Engineer: The target is methionine--tRNA ligase from Nitrososphaeria.

Target sequence: MSKEVPFEEFSRLDIRIGKIVDAQQIAGSKKLIKLTIDIGGVMKTSVAGIGDNYKPDQLSSKLVAIVTNLKPRKVFGIESEVMILAALDGPNVSILQPDKQVSAGSKVT

Starting minibinder: NEEEELEELLEMLDEMMLKVFEVAQKVDDEEVQKAYDEFDDAYEDLFSRPEFSERKLKKMMKAKKNFMKALKKWIKENQ

Backbone model:
């Protein structure tokens, strides 16, 4: 069982819905996909290891939950600015999406 | 401090990944490409959630060593 986290610590995360506007396989990588994500008029890059479960053309126009305020990190030479959220179920990786249609940039709580 | 040291290490590891990939692109050899694939697997695992770990780092460094071994063999055979 994981430790309890105060609500204040959780609330420091800026979690939003983004819309994937472009996805490209990264040359030389089996699993890494470069995503360009619209967060309500601001474009951000995410590098995500979801290629075993998704082809780039399956991702275009999809909505996904993202964390926007983690420190950026270079992954395969690309600055990854935001982190997409996904469920991990053994070998299965499933991106988290809103159940009903919402706008890019919508806050997640 | 420790956070700065970790960030420097991760940047160095990312630079290492890029250099190994650049070399691997130039070598049409099955053994070298197989070793590259194993190195790529270890790199991607190290940078995946959950957290960076010493075990994952050691795996990546071992895979790099194996890649270099395969590369040196290929170079010797193609001189």
């Amino acid at each position: 069982m994981s430790k309890e986290v105060p609500f204040e610590e959780f609330s420091r995360l800026d979690i939003r819905i983004g819309k994937i506007v472009d996805a490209q396989q990264i040359a030389g990588s089996k699993k890494l996909i470069k995503l360009t994500i619209d967060i309500g008029g601001v474009m951000k890059t995410s590098v995500a290891g979801i290629g075993d479960n998704y082809k780039p053309d399956q991702l275009s126009s999809k909505l996904v939950a993202i964390v926007t305020n983690l420190k950026p990190r270079k992954v395969f030479g690309i600055e990854s600015e935001v982190m997409i959220l996904a469920a991990l179920d053994g070998p299965n990786v499933s991106i988290l999406q809103p159940d009903k249609q919402v706008s890019a940039g919508s806050k997640v709580t | 401090n420790e956070e700065e040291e970790l960030e420097e290490l991760l940047e160095m590891l990312d630079e290492m990944m890029l250099k190994v990939f650049e070399v691997a692109q130039k070598v049409d050899d099955e053994e070298v490409q197989k070793a590259y694939d194993e190195f790529d697997d270890a790199y991607e695992d190290l940078f995946s959630r959950p957290e960076f770990s010493e075990r994952k780092l050691k795996k990546m460094m071992k895979a790099k060593k194996n890649f270099m071994k395969a590369l040196k063999k290929w170079i010797k055979e193609n001189q």

Analyst: Every structure and every effect on binding described here comes from computation, not experiment.

Engineer: The first round makes F21Y, F39K and S48T in the binder. F21 rests against the target's A27, G28 and F76, while the other two have no steady target contact. Is the effect on affinity enhancing, neutral or detrimental?

Analyst: Strongly detrimental, by prediction. Y21 keeps those contacts, T48 reaches target G49, and binder E3 loses its salt bridge to target K71. K39 finds no partner, so losing that phenylalanine may disturb the binder's own packing.

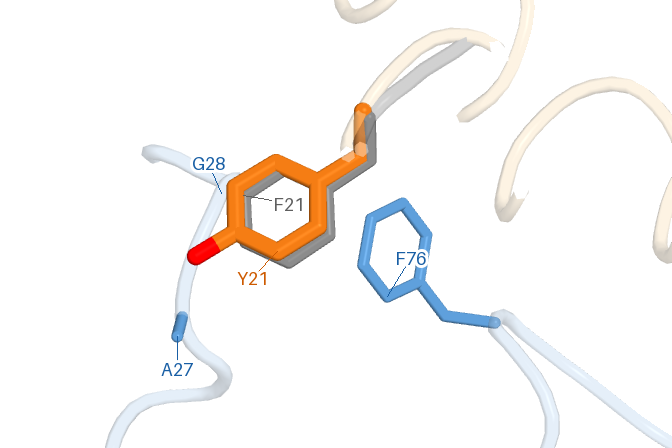
F21Y beside target A27, G28 and F76, with the old side chain gray, the new one orange and target residues blue. Each close-up shows one of several predicted models, with close polar atoms joined by dashes; the text counts only contacts that most of the models share.

Engineer: Next, F21Y comes with D37S, whose aspartate lies against target K30. Does this weaken the interaction?

Analyst: No, the predicted interaction is essentially unaffected, and the starting design stays. Y21 keeps the same neighbours, and S37 hydrogen-bonds to target K30, perhaps an even trade.

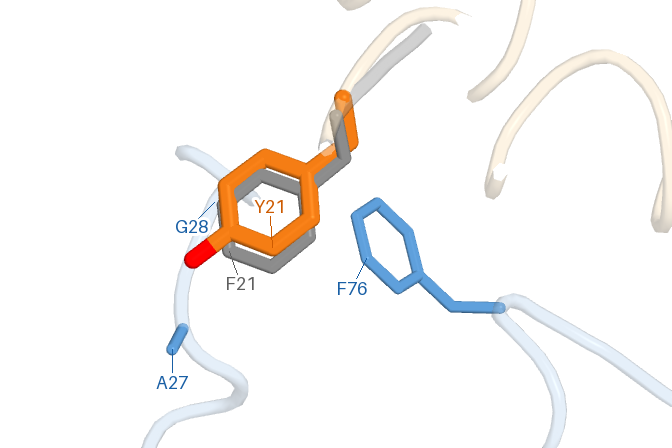
F21Y with target A27, G28 and F76.

Engineer: Binder D14 touches target K74, V75 and F76 and hydrogen-bonds to the backbone of F76 and G77. Binder Y36 bonds to the target's G28 backbone. Which way does affinity move with D14A and Y36H?

Analyst: Sharply downward in the prediction, with no reliable placement of the binder. Alanine cannot make those side-chain hydrogen bonds, and histidine may be too short to replace tyrosine.

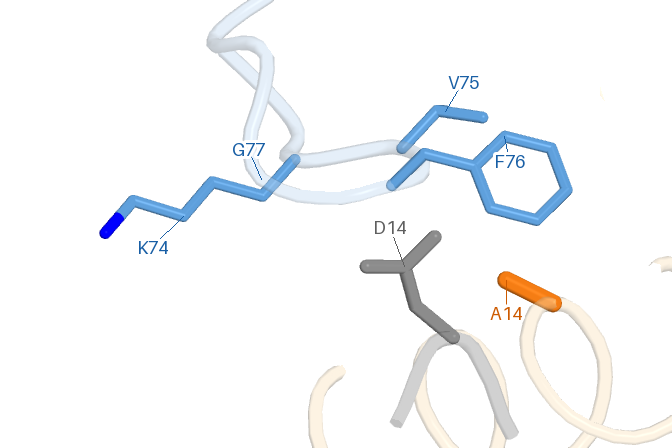
D14A with target K74, V75, F76 and G77.

Engineer: Binder M17 leans on target F76. Binder E44 hydrogen-bonds to target S29 and the K30 and K31 backbone, and touches K31 and L32. How would you classify M17D with E44Q?

Analyst: As very detrimental to predicted binding. No trustworthy complex emerges, but putting a charge against the target's F76 ring is a plausible cost.

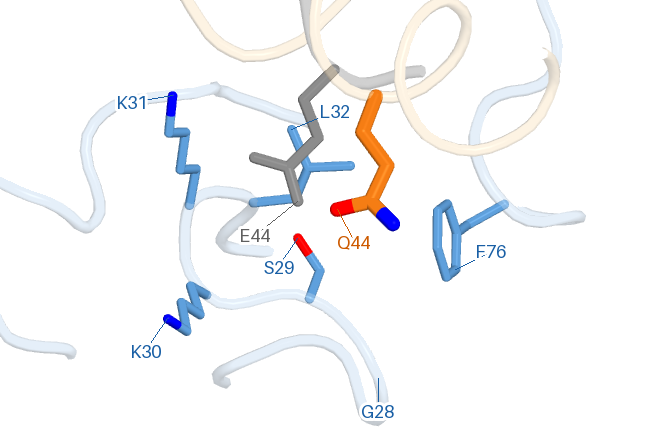
E44Q with target G28 through L32 and F76.

Engineer: Do E44Y and F47W weaken the interaction? The binder's F47 sits against target R73.

Analyst: Yes, modelled binding weakens greatly. Y44 trades glutamate's hydrogen bonds for one to the target's G49 backbone, and W47 stays on R73. Two larger side chains may fit poorly here.

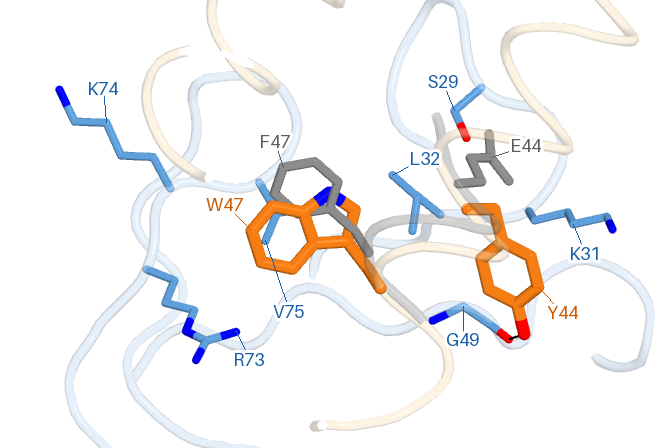
E44Y and F47W with target S29, K31, L32, G49 and R73.

Engineer: Binder Y43 touches target F76 and hydrogen-bonds to its backbone, while binder Y36 bonds to target G28. Where does affinity go with Y36I and Y43R?

Analyst: It is predicted to fall steeply, and the binding arrangement becomes uncertain. The tyrosines may anchor the two target loops, though their roles cannot be separated here.

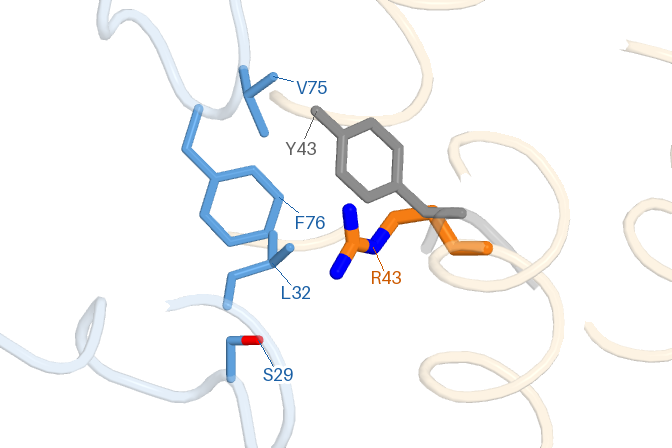
Y43R with target S29, L32, V75 and F76.

Engineer: M17Q and E44Y change the methionine on target F76 and the glutamate by target S29 through L32. Enhancing, neutral or detrimental?

Analyst: Heavily detrimental, as computed. Q17 still meets F76, and Y44 again bonds to target G49, but binder D37 and D40 lose hold of target K30. Tyrosine's bulk may displace that loop, and glutamine may be too polar for F76.

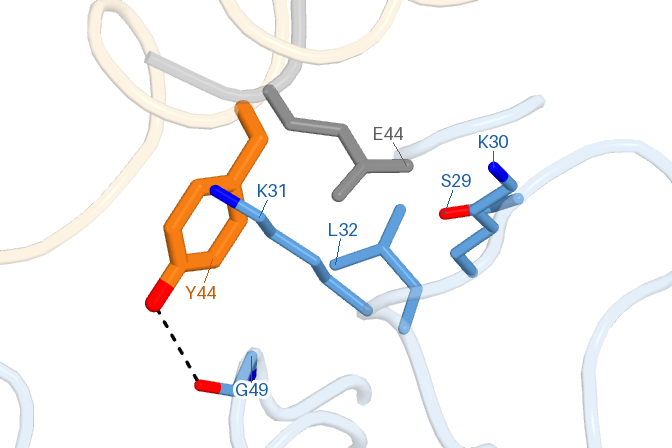
E44Y with target S29 through L32 and G49.

Engineer: Do E3D, F47L and R49K weaken binding? E3 pairs with target K71, F47 contacts target R73, and R49, in a binder loop, has no steady partner on the target.

Analyst: Yes, predicted binding is weaker. D3 loses the salt bridge, L47 only grazes target V75, and K49 remains unengaged. Shorter reach at positions 3 and 47 could explain it.

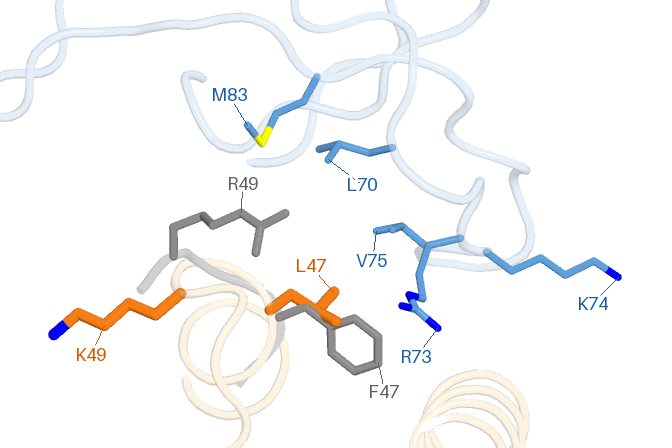
F47L and R49K with target L70, R73, K74, V75 and M83.

Engineer: Which way does affinity move with F21Y and E44A? These replace the ring on target A27, G28 and F76 and the glutamate bonded to target S29, K30 and K31.

Analyst: Upward, by prediction, making this the best design so far. Y21 keeps its contacts, and A44 fits against target K31 and L32. Binder D40 now hydrogen-bonds to target S29, and binder D41 moves its salt bridge from target K30 to K31. Alanine may let the second helix settle closer, although it is not tested alone.

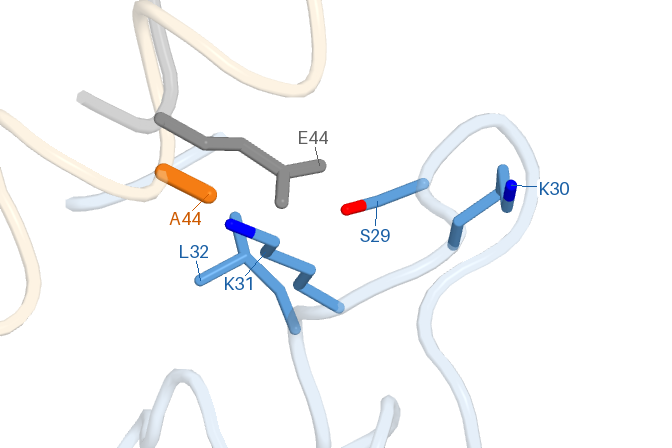
E44A with target S29, K30, K31 and L32.

Engineer: In that design, Y36 bonds to target G28, and D40 to target S29 and the K30 backbone. How do Y36E and D40N classify?

Analyst: As severely detrimental in the model, which cannot place the binder with confidence. Glutamate has neither tyrosine's ring nor its hydrogen-bond donor, which may cost the hold on G28.

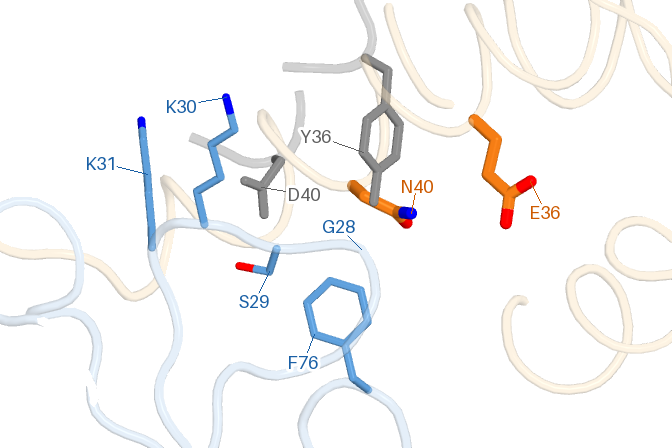
D40N and Y36E with target G28 through K31 and F76.

Engineer: Binder L18 covers target F76 and G77, and binder A44 meets target K31 and L32. Do L18I and A44V weaken the interaction?

Analyst: Yes, it is expected to weaken. I18 loses G77, V44 keeps both neighbours, and binder P50 leaves target M83. Both new side chains branch near the backbone, which may suit these helices less well.

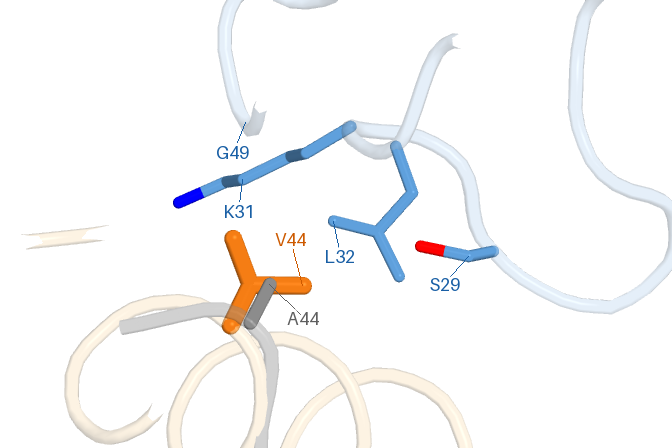
A44V with target S29, K31, L32 and G49.

Engineer: Where does affinity go with E3W and Y21L? E3 pairs with target K71, and Y21 spans target A27, G28 and F76.

Analyst: Far downward, as modelled. W3 makes no lasting contact, L21 reaches only F76, and binder R49 comes near the like charge of target K31. Losing both the salt bridge and a ring spanning two loops probably hurts.

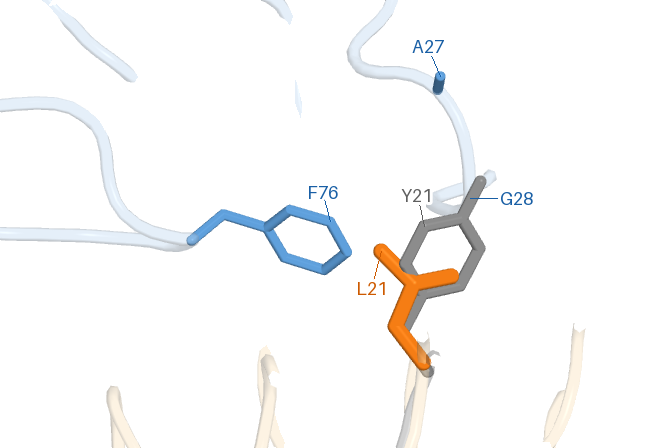
Y21L with target A27, G28 and F76.

Engineer: Classify D14V with M17Y. D14 bonds to the target's F76 and G77 backbone, and M17 lies against that same F76.

Analyst: Highly detrimental to computed affinity, with no dependable structure. Valine's side chain cannot hydrogen-bond, and tyrosine might crowd F76.

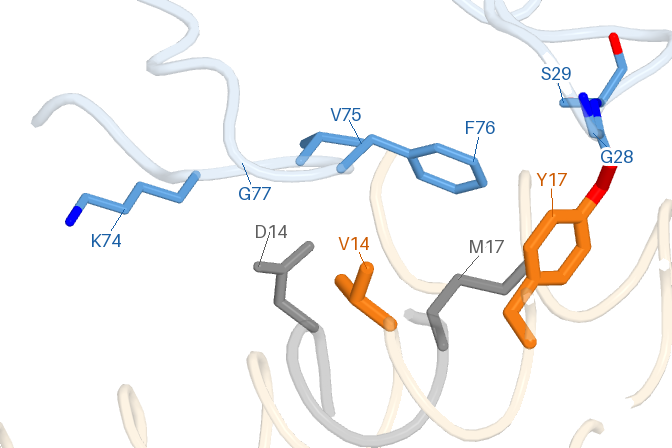
M17Y and D14V with target G28, S29 and K74 through G77.

Engineer: Do D14N and D40S weaken the interaction? The first aspartate bonds to target F76 and G77, the second to target S29 and K30.

Analyst: No, it is predicted to tighten, and this becomes the best design so far. N14 keeps both backbone bonds, while S40 merely brushes target G28. Binder D45 takes over the salt bridge to target K31 from D41, which now rests against that lysine. Neutral side chains may be easier to bury against these loops, but either substitution could be responsible.

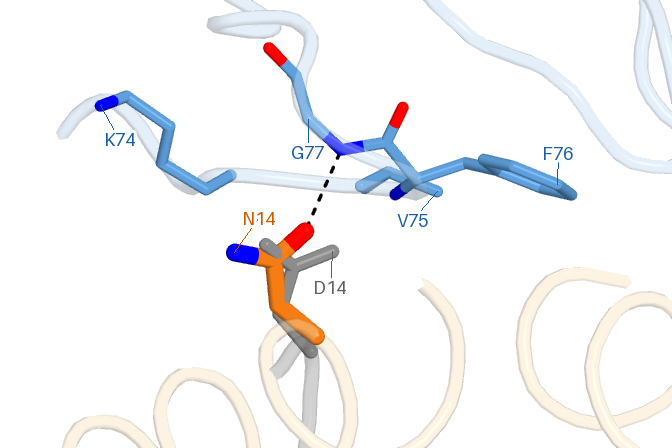
D14N with target K74, V75, F76 and G77.

Engineer: From there, which direction does affinity take with M17H and F47M? M17 touches target F76, and F47 now touches target R73 and V75.

Analyst: Steeply downward in the prediction. H17 stays on F76, while M47 keeps only V75. The more polar histidine may be a poorer partner for the ring, and the lost R73 contact may add to the cost.

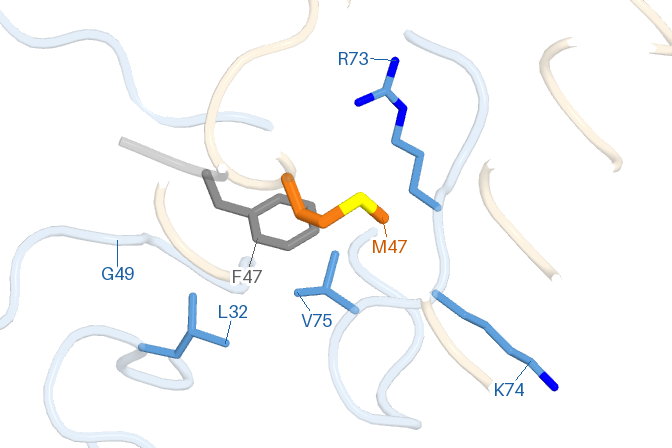
F47M with target L32, G49, R73, K74 and V75.

Engineer: Now D45I, F47M and S48T. D45 pairs with target K31 but sits near the binder's own D52, F47 lies on target R73 and V75, and S48 skims target G49. Enhancing, neutral or detrimental?

Analyst: Enhancing, by prediction, so all three join the best design so far. I45 lies along K31, M47 touches R73 and V75 and bonds to R73 through its own backbone, and T48 lightly meets target L32, V47, A48, G49 and V75. Added nonpolar contact and less repulsion within the binder may help. F47M also appears in the previous losing round, so it cannot take the credit alone.

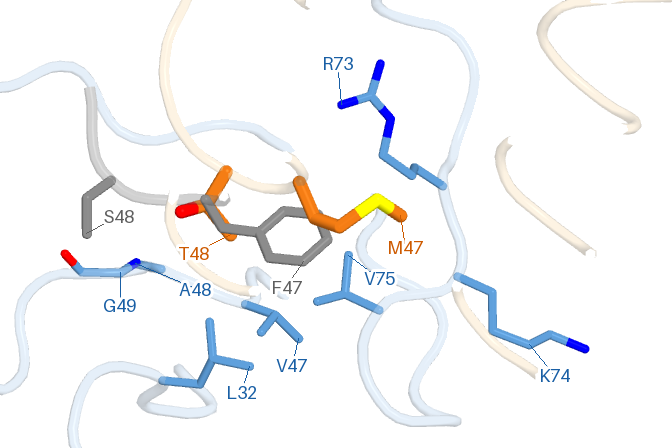
F47M and S48T with target L32, V47, A48, G49, R73 and V75.

Engineer: Do L18W and D37W weaken binding? L18 contacts target F76 and G77, and D37 forms a salt bridge with target K30.

Analyst: Yes, modelled binding weakens. W18 keeps the same partners, and W37 spreads over target G28, S29 and K30. The added bulk apparently does not repay the lost charge pair.

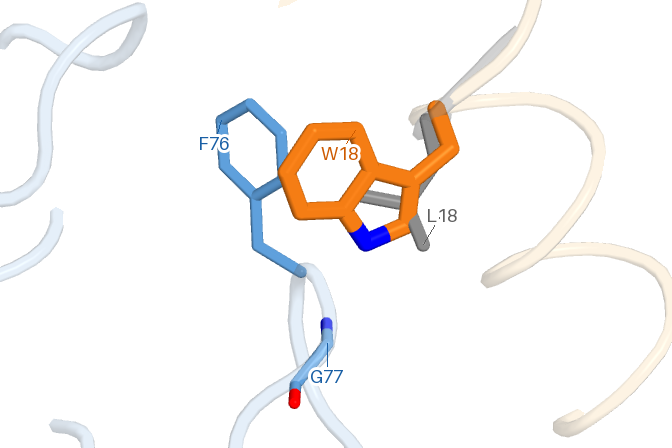
L18W with target F76 and G77.

Engineer: Which design is best overall?

Analyst: The one carrying D14N, F21Y, D40S, E44A, D45I, F47M and S48T. It is predicted to bind far better than the start, with a confidently modelled interface.

Final sequence: NEEEELEELLEMLNEMMLKVYEVAQKVDDEEVQKAYDEFSDAYAILMTRPEFSERKLKKMMKAKKNFMKALKKWIKENQ

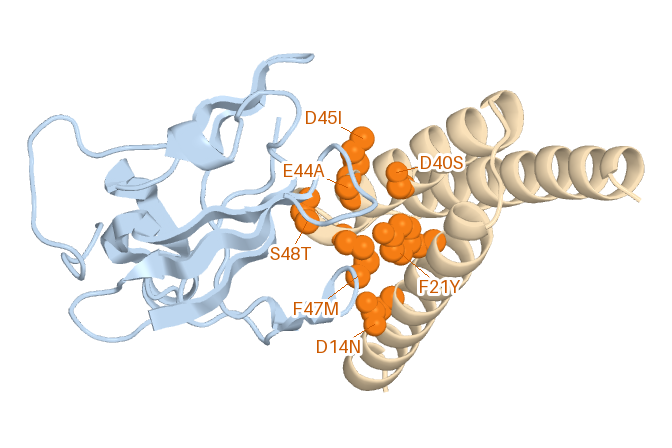
The final complex, with the target pale blue, the binder pale orange and side chains that differ from the start as orange spheres.

Engineer: What does this target want from a binder?

Analyst: The predictions favor surrounding target F76 with the binder's nonpolar M17 and L18 and aromatic rings at 21 and 43. They also favor hydrogen bonds to the target's loop backbones from binder Y36, Y43 and an asparagine or aspartate at 14.

Facing target G28 through L32, the preferred binder combination is small residues at 40 and 44 with isoleucine at 45. Binder position 47 does best reaching target R73 and V75, while acidic residues at 3, 7 and 37 pair with target K71 and K30.

The predictions disfavor nonpolar residues at binder position 14, polar ones at 17, valine or tyrosine at 44, and replacing the tyrosines at 36 and 43. Because the substitutions always come in groups, each single-position preference remains an inference.